User: What is the target, and where does the binder sit on it?
Target sequence: MKKIILGVAVLVFAISCKKENKTIDATPELVENTAPEIENSTESNNLPEFSTEKMADYLADKKNDTLYVTNFFATWCGPCMQEIPHFIAKKKELKDQPVKFTFVSIDEKKDWGTKVVDFAAKNDLAKNIVLLDGQNLDEAFFKNNFQTWDGSGIPFTIIKKGNKREEIFGFTSEETLNQRINILQK
Starting binder, a 66-residue minibinder: NTLYDELTDEEDKEDYLFLKSEFYSAQYFRIIRAGYDPDEYLYEHRDEFSEMFEDLAREFIRKKHQ

A model of the two together, with the target as the first chain:
């Protein structure tokens, strides 16, 4: 009974409740079920799985001008579901710029073929979601890849361009997302 | 029994619900990383988690109004 995870020390639960106060109906209208070139959907039935090593390689500094927005989420995460529409809207706005959005699901494997695939389809994110088994995320993974994230919770966002980065722990408002992208696009 | 039932300010109610979703999302993540089934663990220890959350929520709301 004493195995309550010391999550009580969620002390730095930095509640940034200054999110937009509107009813954000961020469900994208999406009808991709009949598009030509559907052969790319063969991979979408099984979203790509990254090992922690491949995730670290993906997060490493790149020698190019691309801005990488990487969001760590789960389908069971309420704040994740409330912020992802901001990322989808920004992804659409920046579609013609060298900006890549990646959404990393840390859902359990039992949910990958159902909840995560359904989420990807409903939001037109099948080409932007990768699967990362949350059970494989240890202290070394967090220490080696992030300046501020120790794995105490999700959502978490890291935005990188070259050797510059912005890290956001917790709910990301549309305003914050815009500001952090603007900082790095300069 | 919960702080939510005591609150009268609608913004405070919204903050409570958002805080609750953040708290349980963090616990869910920690439980997964510890190698347990999160639904079973949260259910088995539900009274302890609820008490922890209510304590955090009361402190949060109290500090908000200081």
């Amino acid at each position: 009974m004493k195995k309550i995870i010391l999550g009580v020390a969620v002390l730095v639960f930095a509640i940034s409740c200054k999110k937009e106060n509107k009813t954000i109906d961020a469900t994208p209208e999406l009808v991709e079920n009949t598009a030509p070139e559907i052969e790319n959907s063969t991979e979408s039935n099984n979203l790509p799985e990254f090992s922690t090593e491949k995730m670290a390689d993906y997060l490493a500094d790149k020698k190019n001008d691309t801005l990488y927005v990487t969001n760590f989420f789960a389908t069971w995460c309420g704040p994740c579901m409330q912020e992802i529409p901001h990322f989808i809207a920004k992804k659409k706005e920046l579609k013609d710029q060298p900006v890549k959005f990646t959404f990393v699901s840390i859902d359990e494997k039992k949910d990958w073929g159902t909840k995560v695939v359904d989420f990807a389809a409903k939001n037109d994110l099948a080409k932007n979601i990768v699967l990362l088994d949350g059970q494989n995320l240890d202290e070394a993974f967090f220490k080696n890849n992030f300046q501020t994230w120790d794995g105490s919770g999700i959502p978490f966002t890291i935005i990188k361009k070259g050797n510059k980065r912005e890290e956001i722990f917790g709910f990301t408002s549309e305003e914050t997302l815009n500001q952090r992208i603007n900082i790095l696009q300069k | 029994n919960t702080l939510y039932d005591e609150l009268t300010d609608e913004e405070d109610k919204e903050d409570y619900l958002f805080l609750k979703s953040e708290f349980y999302s963090a616990q869910y993540f920690r439980i997964i990383r510890a190698g347990y089934d999160p639904d079973e663990y949260l259910y088995e220890h539900r009274d302890e988690f609820s008490e922890m959350f209510e304590d955090l929520a009361r402190e949060f709301i109290r500090k908000k109004h200081q």

Advisor: The target is a thiol-disulfide isomerase/thioredoxin from Weeksellaceae, or possibly one domain of it. The site includes its Trp76 to Pro79 segment, neighboring loops such as Trp149 to Ile154, and a hydrophobic stretch at its N-terminus. All structures and changes in binding here are computed, not measured.

User: If the binder carried Y41F, would its binding get stronger?

Advisor: No, predicted binding stays about the same. Tyr41, in the binder's second helix, rests against target Ile4, while Phe41 makes no lasting contact. The binder shifts, and its Ile31 and Phe60 lose target Ile5 and Ile15, apparently at little cost. The starting design remains the incumbent, the best so far.

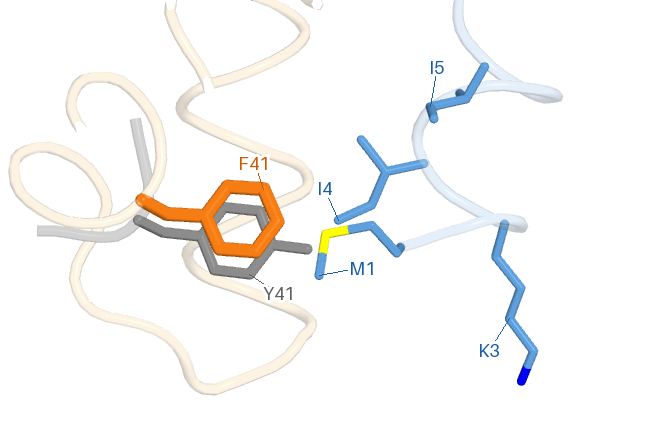
Y41F, with the old side chain in gray, the new one in orange, and target residues including Ile4 and Ile5 in blue. The close-ups each come from a single predicted structure, whose polar contacts are dashed; the text counts only contacts that most of the models share.

User: Could S25G weaken the interaction?

Advisor: Yes, it is predicted to weaken it greatly. Ser25, in the binder's first helix, sits against target Cys77, and with glycine the binder has no reliable placement. Glycine removes the side chain and tends to loosen helices, and either could matter.

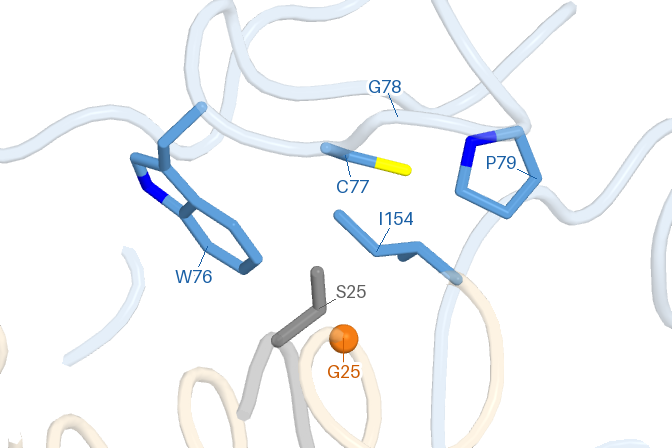
S25G beside target Trp76, Cys77 and Pro79.

User: Will D15G with E22K let the binder engage the target more strongly?

Advisor: No, far less strongly in the prediction. In the first helix, Asp15 has no stable target contact and Glu22 lies against target Pro79. The variant's position is uncertain. The glycine could destabilize the helix, or the charge reversal could disturb the interface, but their effects cannot be separated.

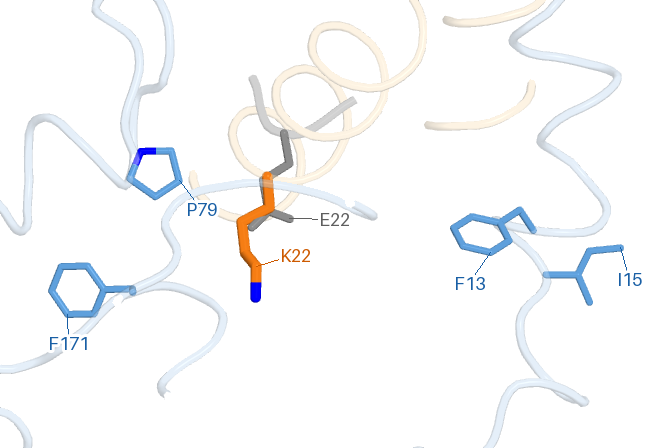
E22K near target Pro79 and Phe171.

User: Is the R33N variant predicted to bind more strongly?

Advisor: No, it appears to bind much more weakly. Arg33, in the first helix, hydrogen-bonds to the backbone of target Leu137 and Gly151 and leans on target Phe142. Asparagine yields no dependable complex, probably because it is too short to span those partners.

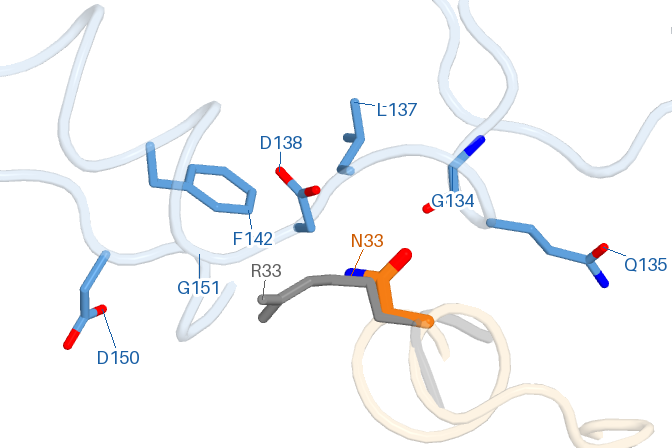
R33N, overlaid on the incumbent's pose, near target Leu137, Phe142 and Gly151.

User: Does F18Q make this a weaker binder?

Advisor: Yes, it is predicted to be weaker. The first helix's Phe18 contacts target Lys19, Pro79, Gln82 and Phe171, while the glutamine variant cannot be placed with confidence. A large nonpolar ring likely suits the proline and phenylalanine better than a polar amide does.

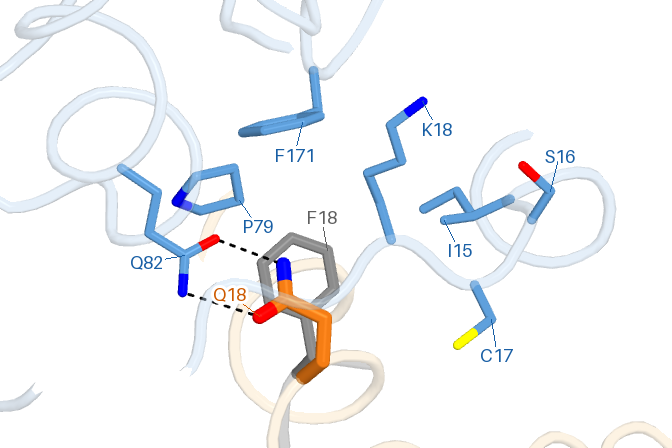
F18Q near target Pro79, Gln82 and Phe171.

User: Claim: the variant with R30Q and F60R binds about as well as the incumbent. True or false?

Advisor: False; it is predicted to bind better and becomes the incumbent. In the first helix, Arg30 touches target Ile5 and Ser152, whereas Gln30 keeps Ser152 and hydrogen-bonds to its backbone. In the second, Phe60 lies against target Ile15, whereas Arg60 hydrogen-bonds to the backbone of target Leu11. Either new bond may help, so neither mutation gets sole credit.

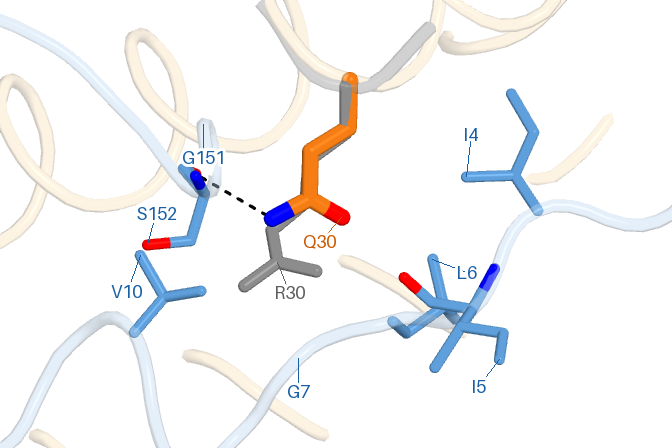
R30Q near target Ile5, Gly7 and Ser152.

User: If the binder carried F29H, would its binding get stronger?

Advisor: No, it is expected to weaken sharply. Phe29 reaches from the first helix into a pocket lined by target Trp76, Ile106, Leu137, Phe142, Trp149, Gly151, Gly153 and Ile154. With histidine, no trustworthy arrangement emerges. A smaller, polar ring is probably a poor match for such hydrophobic walls.

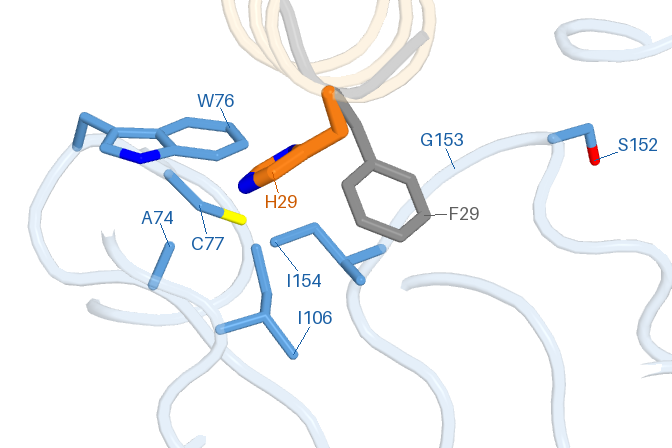
F29H, overlaid on the incumbent's pose, near target Trp76, Ile106 and Ile154.

User: Could I32G weaken the interaction?

Advisor: Yes, the predicted loss is large. Ile32, a helical turn beyond binder Phe29, nestles against target Trp76, Glu108 and Gln135. Glycine leaves the binding geometry unresolved, presumably because it removes that packing and makes the helix more flexible.

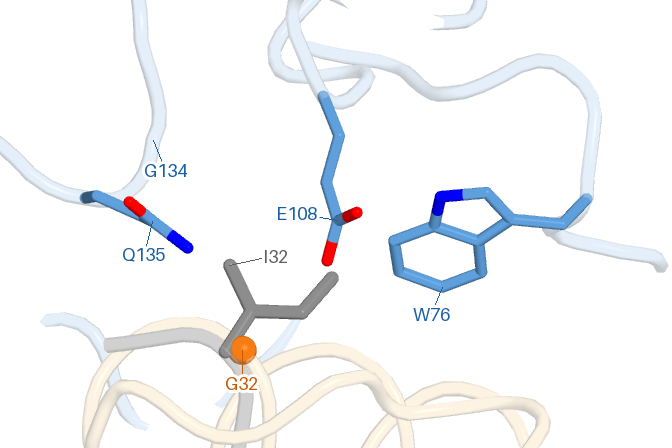
I32G near target Trp76, Glu108 and Gln135.

User: Will S25G, made in the current incumbent, let it engage the target more strongly?

Advisor: No, far less strongly, according to the prediction. Ser25 still meets target Cys77, and glycine again gives no reliable placement. The mutations at binder positions 30 and 60 do not compensate.

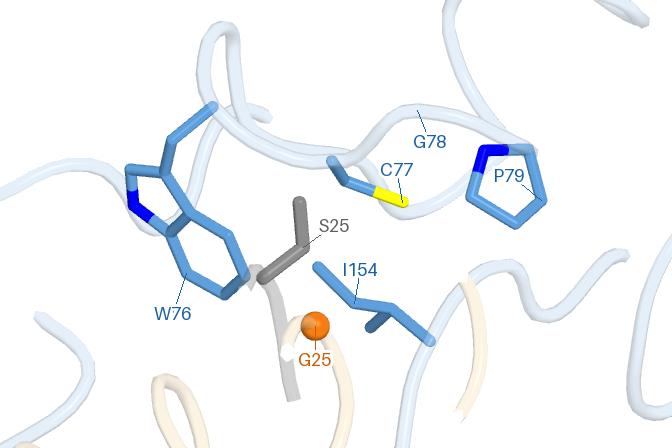
S25G in the incumbent, beside target Cys77, Gly78 and Pro79.

User: Is the P38H variant predicted to bind more strongly?

Advisor: No, it appears to bind much more weakly. Pro38, in the second helix, only grazes target Glu108, and the histidine variant has no well-defined position. So faint a contact does not explain the loss; proline may instead help shape the start of that helix.

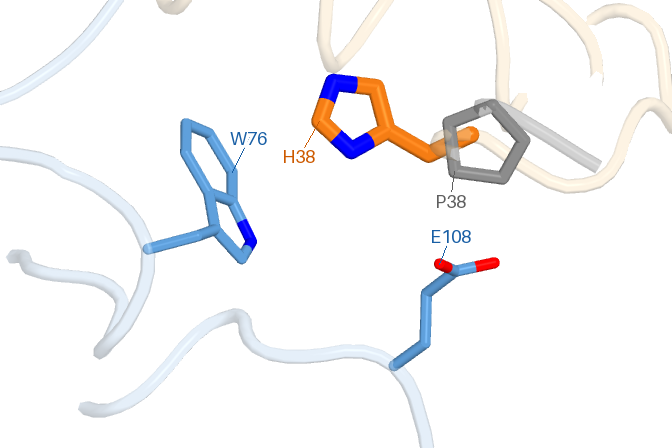
P38H near target Trp76 and Glu108.

User: Does S25F make this a weaker binder?

Advisor: Yes, far weaker in the prediction. Serine fits against target Cys77, but with phenylalanine no credible complex is found. The ring probably needs more room than this spot offers.

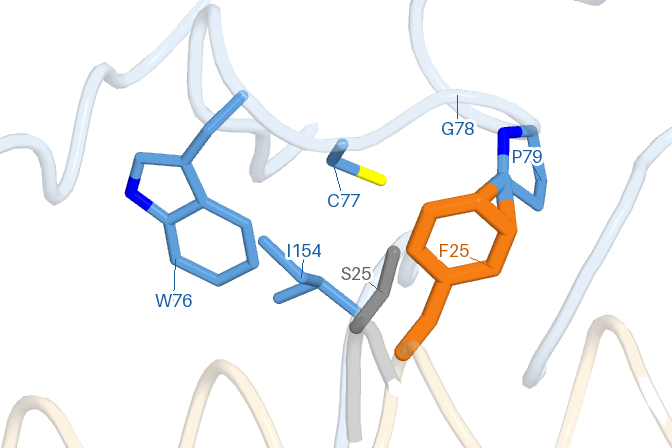
S25F beside target Trp76, Cys77 and Ile154.

User: Claim: the I31T variant and the incumbent bind about equally. True or false?

Advisor: False; the variant is predicted to bind better and takes over as incumbent. Ile31, in the first helix, touches target Ile4, while Thr31 has no persistent contact. The binder shifts, bringing its Ser21 against target Pro79 and its Pro38 against target Glu108. The gain may come from that reseating.

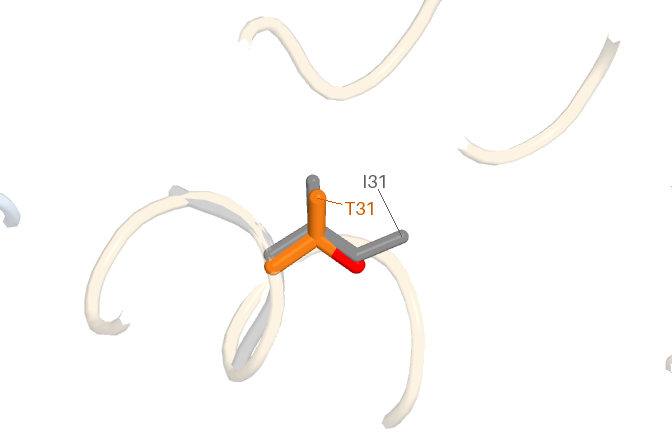
I31T, with the old binder overlaid on the new pose and no target residue near enough to draw.

User: If the binder carried Q30R and Y41H, would its binding get stronger?

Advisor: No, predicted binding falls steeply. Gln30 now hydrogen-bonds to the backbone of target Gly7 and Ser152, and arginine keeps only the Ser152 interactions. Tyr41 has no regular contact here, His41 just brushes target Met1, and the binder moves. Losing the Gly7 bond may contribute, but the histidine could also be responsible.

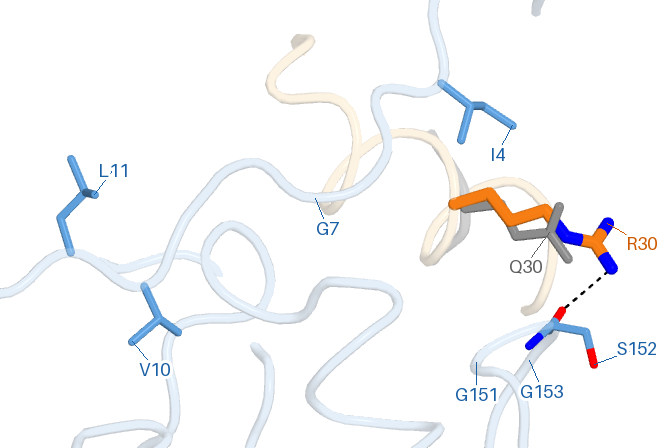
Q30R near target Gly7 and Ser152.

User: Could F18H weaken the interaction?

Advisor: Yes, it likely weakens it a great deal. Phe18 covers target Pro79, Gln82 and Phe171, while histidine retains only a glancing touch on Gln82 as the binder shifts. Together with F18Q, this suggests that the patch prefers a nonpolar side chain.

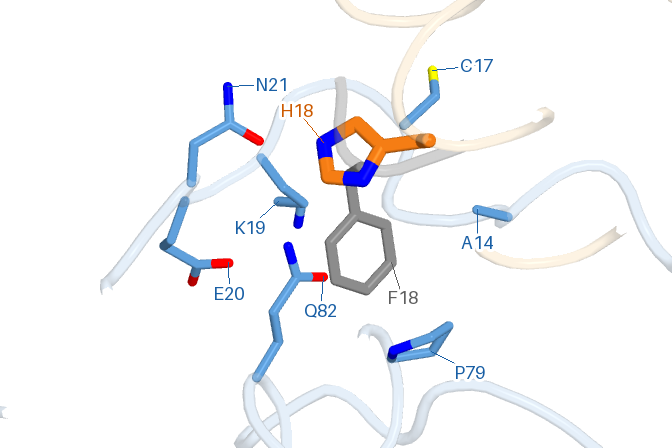
F18H near target Pro79 and Gln82.

User: Will K63R let the binder engage the target more strongly?

Advisor: No, it is predicted to engage less strongly. Neither residue makes lasting target contact from this spot late in the second helix. The binder shifts and its Arg60 picks up target Ile15, which does not account for the decline.

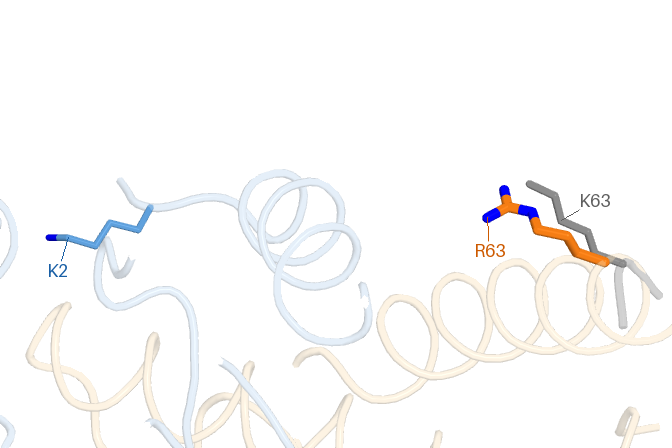
K63R with target Lys2.

User: Is the S25Y variant predicted to bind more strongly?

Advisor: No, it appears to bind far more weakly. In this incumbent, Ser25 touches target Cys77 and also hydrogen-bonds to the backbone of target Gly78. Tyrosine leaves the placement in doubt. It has a hydroxyl too, but on a ring that is probably too bulky.

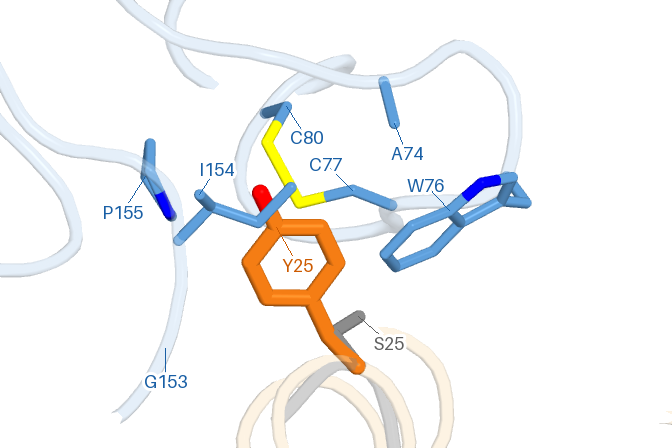
S25Y, overlaid on the incumbent's pose, near target Trp76, Cys77 and Ile154.

User: Does S25V make this a weaker binder?

Advisor: Yes, it is predicted to be weaker. Valine keeps target Cys77 and adds Trp76 and Ile154, but cannot form serine's hydrogen bond to Gly78. The binder shifts, its Tyr41 gaining target Ile5 and its Glu22 losing target Pro79. The extra packing apparently cannot replace a small, polar fit.

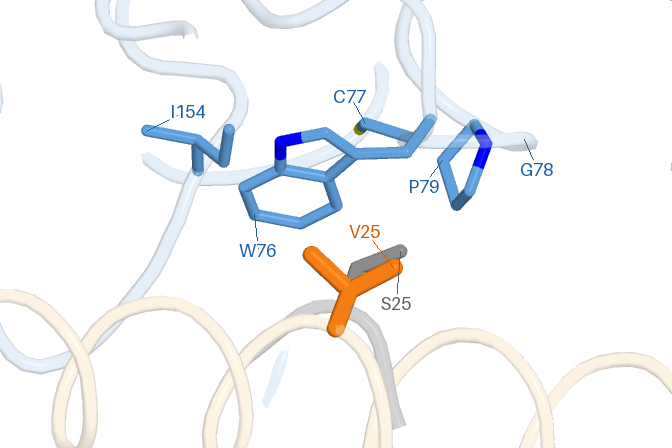
S25V beside target Trp76, Cys77, Gly78 and Ile154.

User: Claim: the Y28R variant and the incumbent bind about equally. True or false?

Advisor: False; the variant is predicted to bind far better and becomes the incumbent. Both tyrosine and arginine lie against target Trp76 from the first helix. The binder shifts, adding packing between its Arg33 and target Leu137, and between its Phe49 and target Ile4. Arginine's positive charge may suit the tryptophan ring and nearby target Glu108, though no salt bridge is seen.

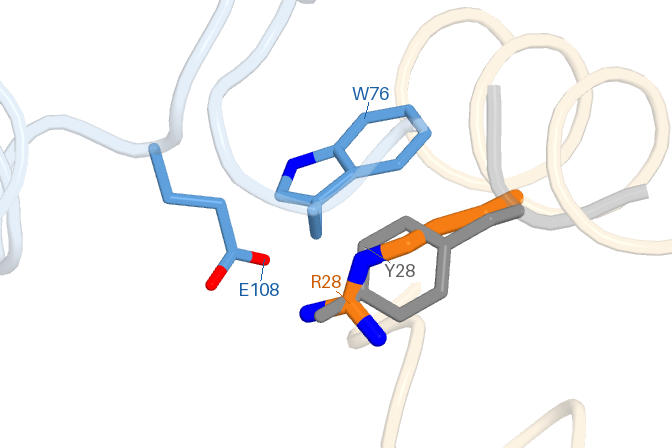
Y28R near target Trp76 and Glu108.

User: Which design is best overall?

Advisor: The one carrying Y28R, R30Q, I31T and F60R. It is predicted to bind far better than the starting design, and its interface is modelled with confidence.
Final binder: NTLYDELTDEEDKEDYLFLKSEFYSAQRFQTIRAGYDPDEYLYEHRDEFSEMFEDLARERIRKKHQ

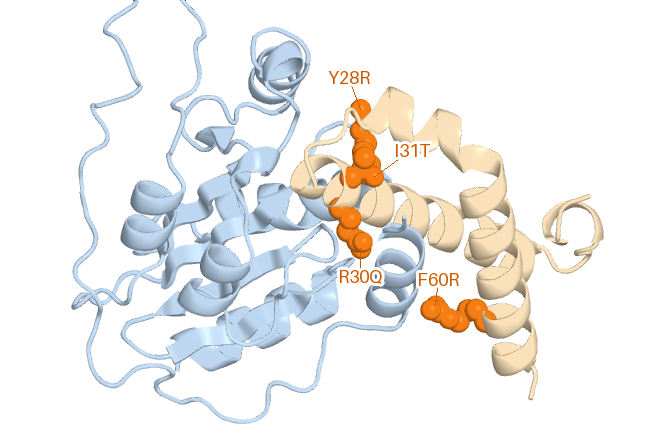
The whole final complex, with the target pale blue, the binder pale orange and the side chains that differ from the start as orange spheres.

User: What does this target want from a binder?

Advisor: The predictions favor an interface carried by the binder's first helix. Phe29 fills the hydrophobic pocket, Phe18 covers target Pro79 and Phe171, and Ile32 supplies nonpolar bulk beside target Trp76. Position 25 favors a small, polar serine against target Cys77, and position 33 a long arginine that reaches the target backbone at Leu137 and Gly151.

They also favor arginine over tyrosine at binder position 28 and threonine over isoleucine at 31. Gln30 and Arg60 both bond to target backbone, though they are supported only as a pair. The second helix lays its Phe49, Met52 and Leu56 along the target's hydrophobic N-terminus, but these are untested by mutation.

The predictions argue against polar replacements for binder Phe18 or Phe29, glycine at 25 or 32, larger side chains at 25, and a short one at 33. P38H, K63R and the pairs D15G with E22K and Q30R with Y41H also fare worse, so even positions with little target contact need care.